Mutating a nanobody against the molybdopterin synthase sulfur carrier subunit

A protein surface that mixes exposed hydrophobic side chains with serines, asparagines and backbone amides poses a double problem. A binder must cover the greasy parts closely without stranding polar groups away from water. Such a site, spread over helix, strand and loop of the bacterial molybdopterin synthase sulfur carrier subunit, was the target of this 121-residue nanobody. All structures and binding effects described here were predicted, and none was measured.

Target sequence: MTVIVEMPSALRQFADNLDELSSEEKKVEEVFKELCQRFPELKQNLYEDEGSIRNFINIYVNDEDIRYGEGMQTQLKDGDRIQIVPSIAGGISLKIHC

Starting nanobody: QVQLVESGGGLVQAGDSLRLSCAASGLTSDDYIMGWFRQAPGREREFVASIDSDGRREYGTDSVKGRFAISRDNAKNTMYLQMNSLKPEDTAVYYCAALDLSNWPEAKTYWGQGTQVTVSS

Predicted complex (target, then binder):
Amino acid sequence: MTVIVEMPSALRQFADNLDELSSEEKKVEEVFKELCQRFPELKQNLYEDEGSIRNFINIYVNDEDIRYGEGMQTQLKDGDRIQIVPSIAGGISLKIHC
Amino acid sequence: QVQLVESGGGLVQAGDSLRLSCAASGLTSDDYIMGWFRQAPGREREFVASIDSDGRREYGTDSVKGRFAISRDNAKNTMYLQMNSLKPEDTAVYYCAALDLSNWPEAKTYWGQGTQVTVSS
């Protein structure tokens, strides 16, 4: 079982300059834990200090925004594609309080 | 240093069209997303549309899709919002915004001063 993670260009420098990464994990949360284990510098670029995803980052599975589904608990199937995508809408609509 | 200047707002009747423009200056890289937000009195600012440097577009609501079209002229550092079939509920101050990603994870959003769009019935 293999899923593909599509890296935004700004983060590729922290992941051996790879455009795409593969994973055999079965949940989005586990994929991200694996990425941060494999590439420690990704952690600070993906997560706020308190552990939530950066508010200007949207995560899609097969072009569907996981916020409108099961979020980080989203289950994965063989051949699924996870996209990490910066968004001005995410940054504005997800800011809680500064 | 960074400046975003909106133009094209005004008073129109329901069913009319308007084209908003946002000219950007002072951004130090090409790695930014431009977008439009709007805020009606007594309401929270809401996302309307955005376009990145590669032309990838995002729209806020279904009522905006199909009526509004966002575009970008990279040579002029200018973004446009074509607003068709305007309705009174589109009345708001429209703000241009730019998300600068050059200092990831310290991404910063810059805002214009806004342009008023008023749609009368």

Numbering is sequential along each chain and follows no antibody scheme. Each mutant was made from and compared with the best design so far, called the reference, beginning with the starting nanobody.

The first mutant, L99Q + A107G, altered CDR3, the binder's third recognition loop, where Leu99 rested on target Ile88 and Ala107 on target Phe56. With these mutations, predicted binding appeared greatly diminished, and the nanobody could not be placed reliably. A polar amide and a missing methyl group probably left both hydrophobic target residues poorly covered.

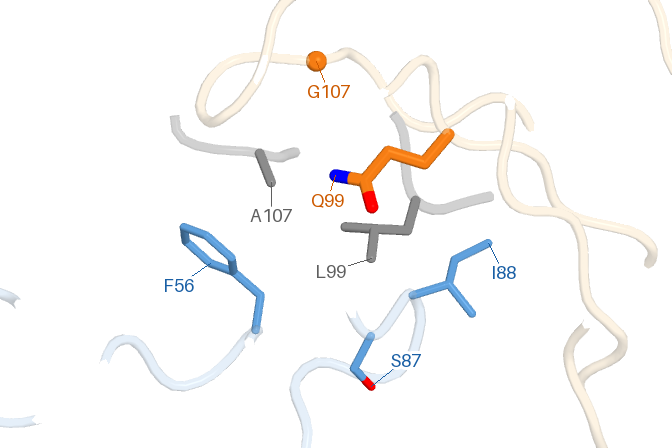
L99Q + A107G near target Phe56, Ser87 and Ile88, with old side chains gray, new ones orange and target residues blue. The close-ups each come from a single predicted structure, whose polar contacts are dashed; only those that persist from model to model count as bonds in the text.

L99V + W104V + P105F changed the same loop. Besides Leu99, it replaced Trp104, which lay against target Ala10, Leu11, Asn45, Phe56, Ile57 and Pro86 and hydrogen-bonded to the Asn45 backbone, and Pro105, which met target Asn45 and Arg54. Compared with the reference, it produced far looser predicted binding. No dependable arrangement emerged. Valine can neither span the space of an indole ring nor donate its hydrogen bond, a plausible cause, though the mutations were not separated.

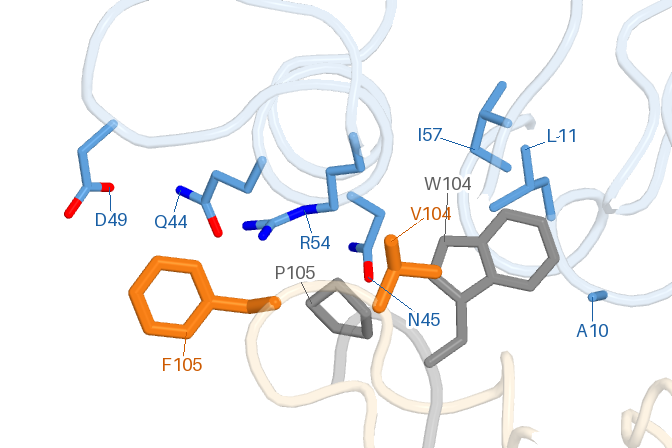
W104V + P105F among target Ala10, Leu11, Asn45, Arg54 and Ile57.

Consider A107L + T109K, also in CDR3. Ala107 touched target Phe56, while Thr109 had no lasting partner. Relative to the reference, predicted affinity was raised, and this mutant became the reference. Leu107 stayed on Phe56, and Lys109 hydrogen-bonded to the backbone of target Ile88. Binder Asp31 gained a hydrogen bond to target Ser9, although Phe37, Leu101 and Pro105 of the binder each lost some packing. Fuller coverage of the aromatic ring, the new polar contacts, or both may have helped.

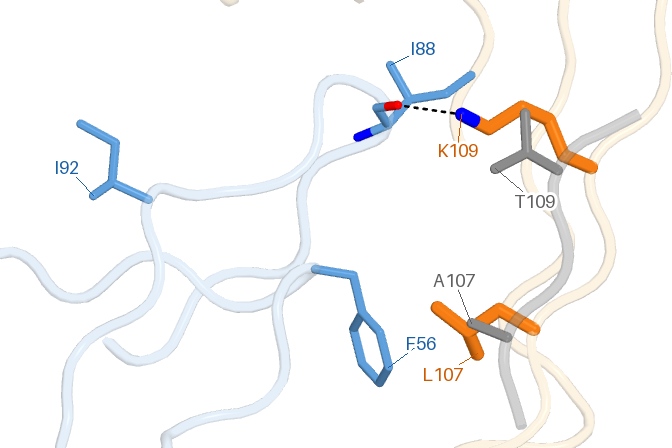
A107L + T109K with target Phe56, Ile88 and Ile92.

G35L + W104V + K109F replaced Gly35 of CDR1, which grazed target Ile88, along with the binder's broadly engaged tryptophan and hydrogen-bonding lysine. The effect on computed binding was strongly negative, and the binder's position became uncertain. Losing the indole was again a likely cause, but crowding at position 35 or loss of the lysine could have contributed.

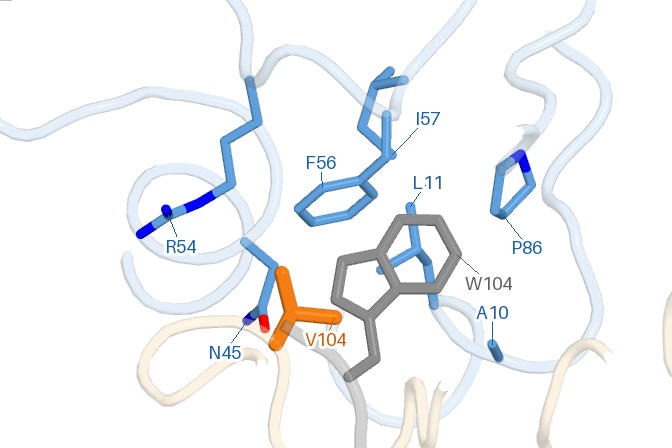
W104V among target Ala10, Leu11, Asn45, Phe56, Ile57 and Pro86.

R56L + A97V changed Arg56 of CDR2, which leaned on target Val85, and Ala97 of CDR3, just within reach of target Ile88. The binder bearing this pair was predicted to stick worse than the reference. Leu56 kept the Val85 contact and Val97 settled against Ile88. Further contacts formed elsewhere, while binder Ile33 left target Ser87. These changes did not readily explain the decline.

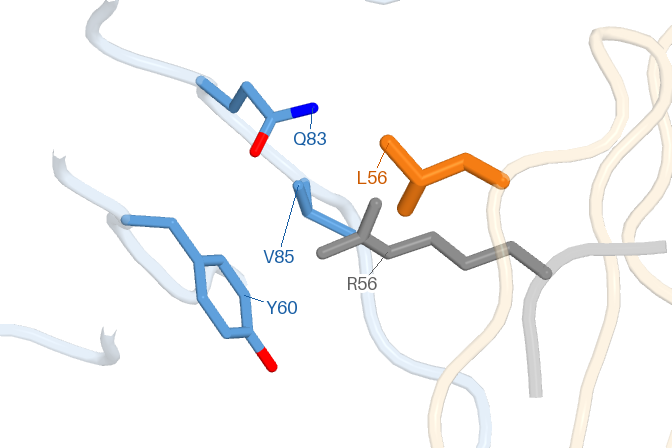
R56L beside target Tyr60, Gln83 and Val85.

R56Y + P105K exchanged the same arginine and binder Pro105, which now rested on target Arg54. By the model's reckoning, this was a much weaker binder than the reference. Tyr56 hydrogen-bonded to target Glu6, but Lys105 only brushed Arg54. Proline restricts its backbone, so replacing it may have loosened the loop as well as the packing.

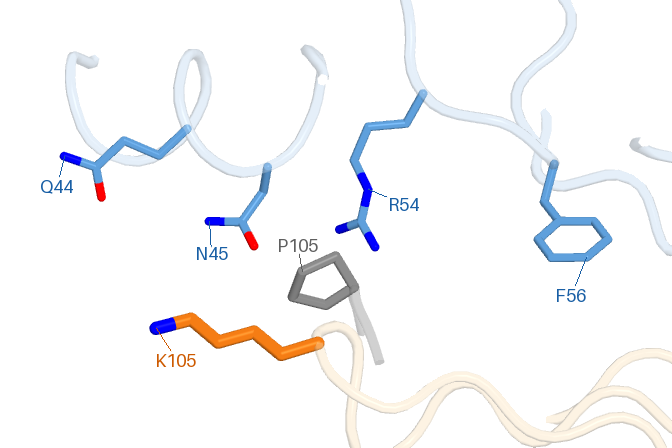
P105K with target Gln44, Asn45, Arg54 and Phe56.

R56G + P105A put small residues at those positions, opposite target Val85 and Arg54. In their presence, modelled binding appeared sharply diminished. The nanobody shifted, Gly56 held no contact, Ala105 only skimmed target Asn45 and Arg54, and binder Asp31 lost its bond to target Ser9. Since alanine is uncharged, losing the proline's shape was a likelier common factor in these two mutants than repulsion from Arg54.

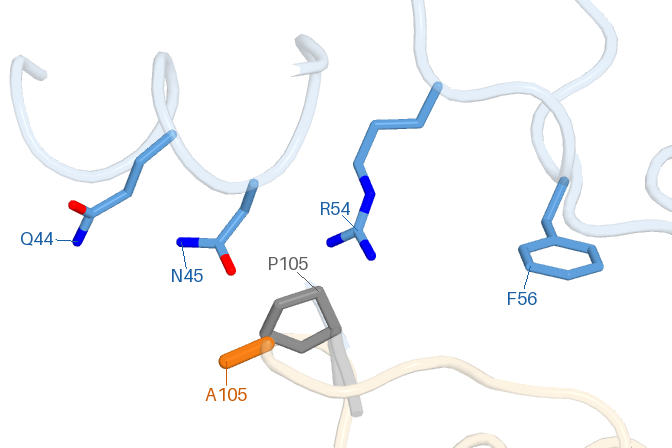
P105A with target Gln44, Asn45, Arg54 and Phe56.

I33L + P105Y altered Ile33 of CDR1, which lay along target Pro86, Ser87 and Ile88, and the proline facing target Arg54. Compared with the reference, the pair produced much looser predicted binding. There was no trustworthy placement to inspect. Moving a branch point at position 33 or adding a large ring at 105 could have spoiled a close fit.

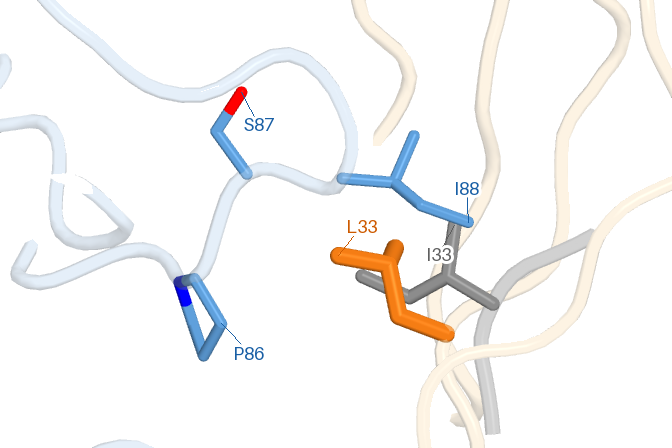
I33L beside target Pro86, Ser87 and Ile88.

Consider next E58L + L99Y + W104E. Glu58 of CDR2 hydrogen-bonded to target Ser87, binder Leu99 touched target Ile88, and binder Trp104 covered its largely hydrophobic patch. Predicted affinity fell far below that of the reference, with no convincing bound geometry. Burying a carboxylate in place of the indole would probably be costly, and a leucine side chain cannot make the glutamate's hydrogen bond.

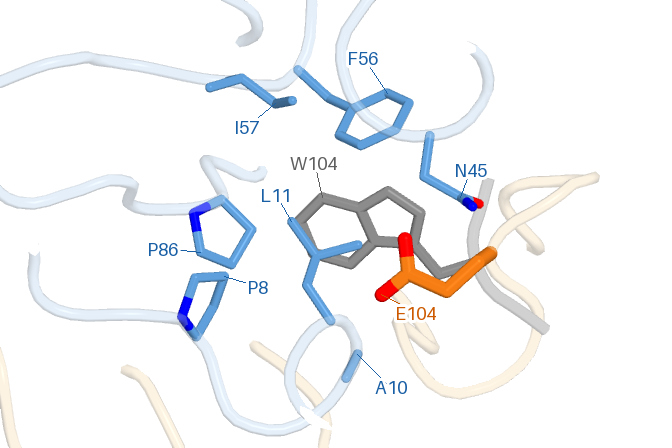
W104E, laid onto the earlier design's pose, among target Pro8, Ala10, Leu11, Asn45, Phe56, Ile57 and Pro86.

P105G + L107F replaced the CDR3 residues resting on target Arg54 and Phe56. The effect on predicted binding was heavily negative, and the complex was left poorly defined. Glycine may have made the loop too flexible, or the rigid phenyl ring may not have fitted where leucine did.

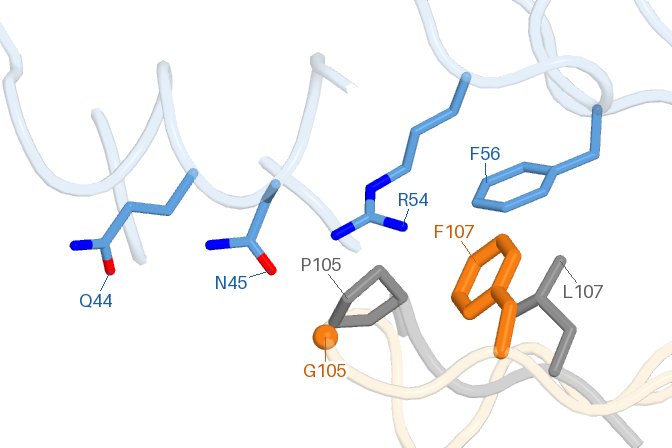
P105G + L107F near target Gln44, Asn45, Arg54 and Phe56.

M34W + E58Q + P105M changed Met34 of CDR1, at the fringe of target Ile88, and the binder's partners for target Ser87 and Arg54. This mutant was predicted to stick far worse than the reference. Gln58 hydrogen-bonded to target Asn58, Tyr60 and Ser87, but Trp34 and Met105 made only glancing contacts. The richer hydrogen bonding apparently could not offset a cost, perhaps that of losing the proline.

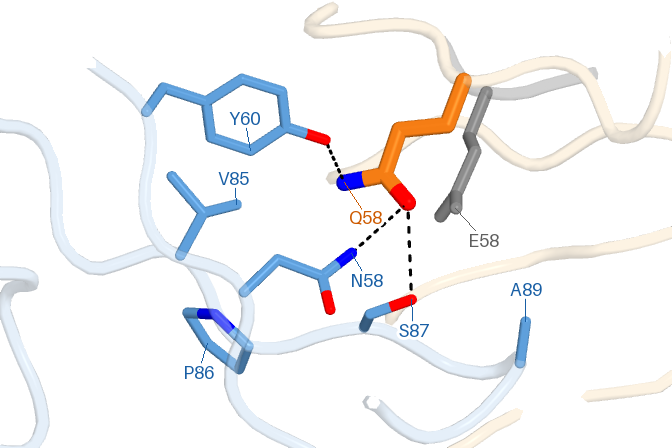
E58Q with target Asn58, Tyr60 and Ser87.

R57I + A98F + L99V replaced Arg57 of CDR2, which had no stable contact, and Ala98 and Leu99 of CDR3, which respectively grazed and pressed against target Ile88. By the model's reckoning, this was a stronger binder, and it became the reference, retaining A107L + T109K. Val99 still met Ile88, while binder Ile57 and Phe98 had no steady hold on the target. The contacts did not explain the gain, which might have come from better support of the loops within the nanobody.

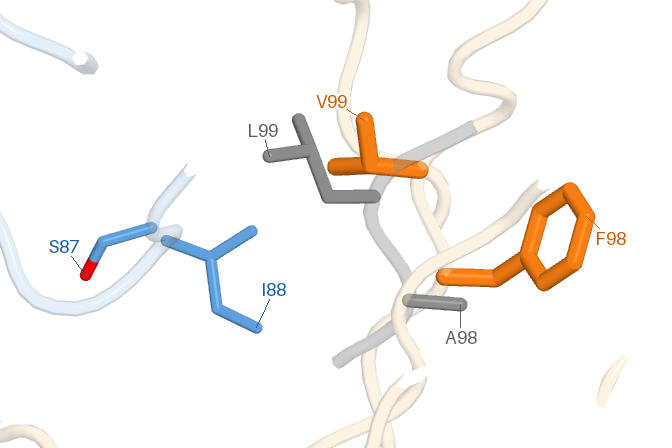
L99V + A98F near target Ser87 and Ile88.

E106D + K108E changed two CDR3 residues that did not consistently reach the target. With these mutations, predicted binding appeared essentially unaffected, and the reference was kept. Asp106 remained unengaged, while Glu108 formed a salt bridge with target Lys95. Such ion pairs often barely repay the cost of shedding water and fixing flexible side chains, which may have been the case here.

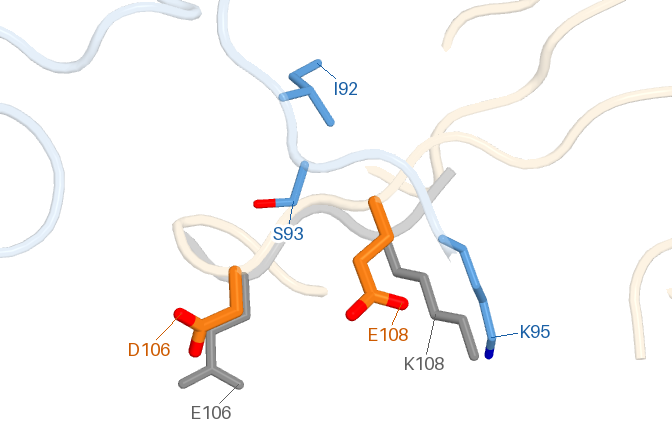
K108E + E106D with target Ile92, Ser93 and Lys95.

S53W + R56L + K108E altered binder Ser53 and Lys108, both without regular partners, and Arg56, which lay on target Val85. Compared with the reference, it produced looser computed binding. Trp53 scarcely reached target Ser9, Leu56 only brushed Val85, and Glu108 made no salt bridge this time. The new hydrophobic side chains seemingly found little to cover.

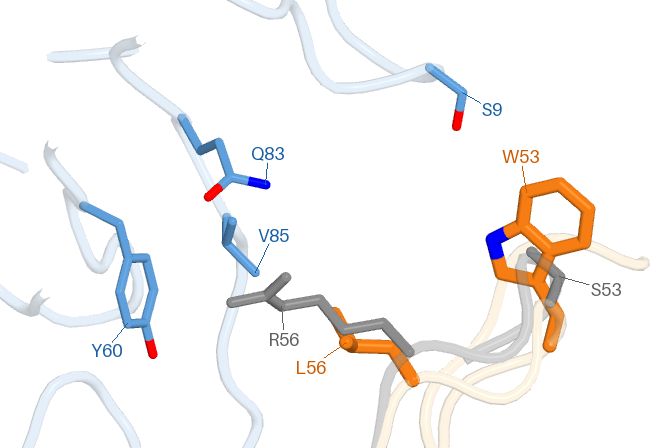
R56L + S53W with target Ser9, Tyr60, Gln83 and Val85.

Consider D31L + R56G. Asp31 of CDR1 hydrogen-bonded to target Ser9 and the Ala10 backbone, while binder Arg56 covered target Val85. Relative to the reference, predicted affinity was lowered. Leu31 lay against Ser9 and Gly56 lost touch with the target, but binder Asp54 took up hydrogen bonding to Ser9, possibly softening the loss. The decline was milder than with R56G + P105A, which suggested that the proline mattered there, although the references differed.

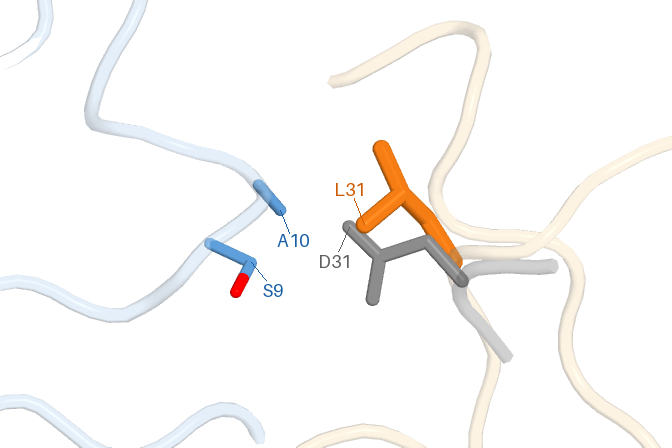
D31L beside target Ser9 and Ala10.

I33L + E58T + L107G changed the isoleucine lying along target Pro86 to Ile88, the glutamate bonded to target Ser87 and the leucine on target Phe56. The effect on modelled binding was strongly negative. Leu33 kept the same partners, but Thr58 merely grazed target Tyr60 and Gly107 left Phe56. Those losses probably outweighed gains elsewhere, including a salt bridge from binder Asp54 to target Arg12.

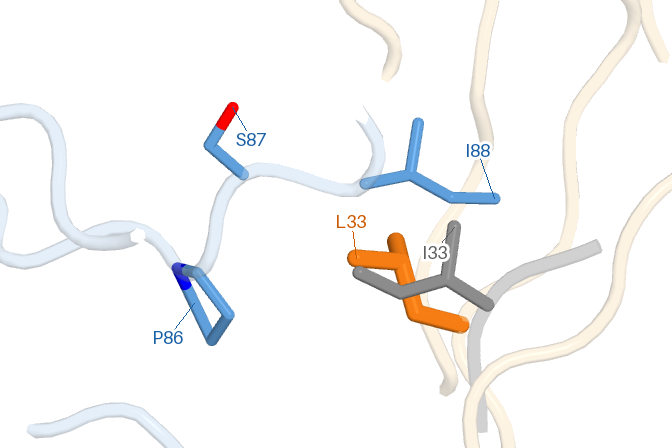
I33L with target Pro86, Ser87 and Ile88.

I33V + L107P again altered the binder residues facing target Pro86 to Ile88 and Phe56. The binder bearing this pair was expected to stick much worse than the reference. Val33 retained Pro86 and Ile88 but lost Ser87. Pro107 still touched Phe56, yet binder Trp104 lost target Pro8 and binder Pro105 lost Phe56. The shorter side chain at 33, a loop reshaped by the added proline, or both may have been responsible.

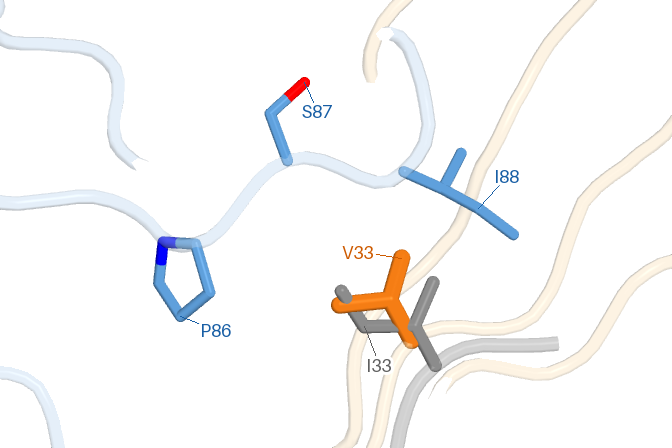
I33V with target Pro86, Ser87 and Ile88.

The best design overall carried R57I + A98F + L99V + A107L + T109K. It was predicted to bind far better than the starting nanobody, with moderate confidence in the modelled interface.

Final nanobody: QVQLVESGGGLVQAGDSLRLSCAASGLTSDDYIMGWFRQAPGREREFVASIDSDGRIEYGTDSVKGRFAISRDNAKNTMYLQMNSLKPEDTAVYYCAFVDLSNWPELKKYWGQGTQVTVSS

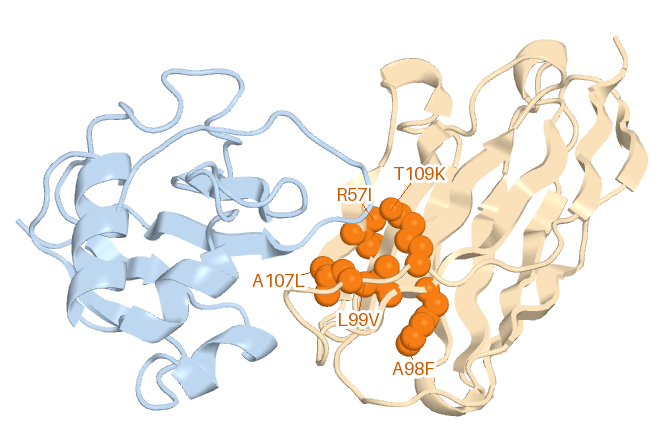
The whole final complex, with the target pale blue, the binder pale orange and side chains that differ from the start as orange spheres.

The predictions favored a hydrophobic centre built on CDR3, though mutations always came in groups and individual roles remain inferences. Binder Trp104 supplied a broad ring and a hydrogen bond to the target Asn45 backbone, Pro105 a rigid turn against target Arg54 and Phe56, and Leu107 an aliphatic cover for Phe56. The target stretch from Pro86 to Ala89 suited the nonpolar side chains of binder Ile33, Phe37, Phe47, Val99 and Leu101, joined by Lys109, which in the final model lay against target Ile88. Around this centre, the predictions favored hydrogen-bond acceptors, binder Asp31 for target Ser9 and Ala10 and binder Glu58 for target Ser87, along with the long side chain of binder Arg56 over target Val85.

The changes to avoid, on this evidence, were replacements of binder Trp104, Pro105, Ile33, Glu58 or Leu107, since every mutant containing one suffered a large predicted loss. Mutants lacking Arg56 also consistently fell behind. The predictions favored preserving the close fit of the centre over adding hydrogen bonds, salt bridges or bulk at its edges.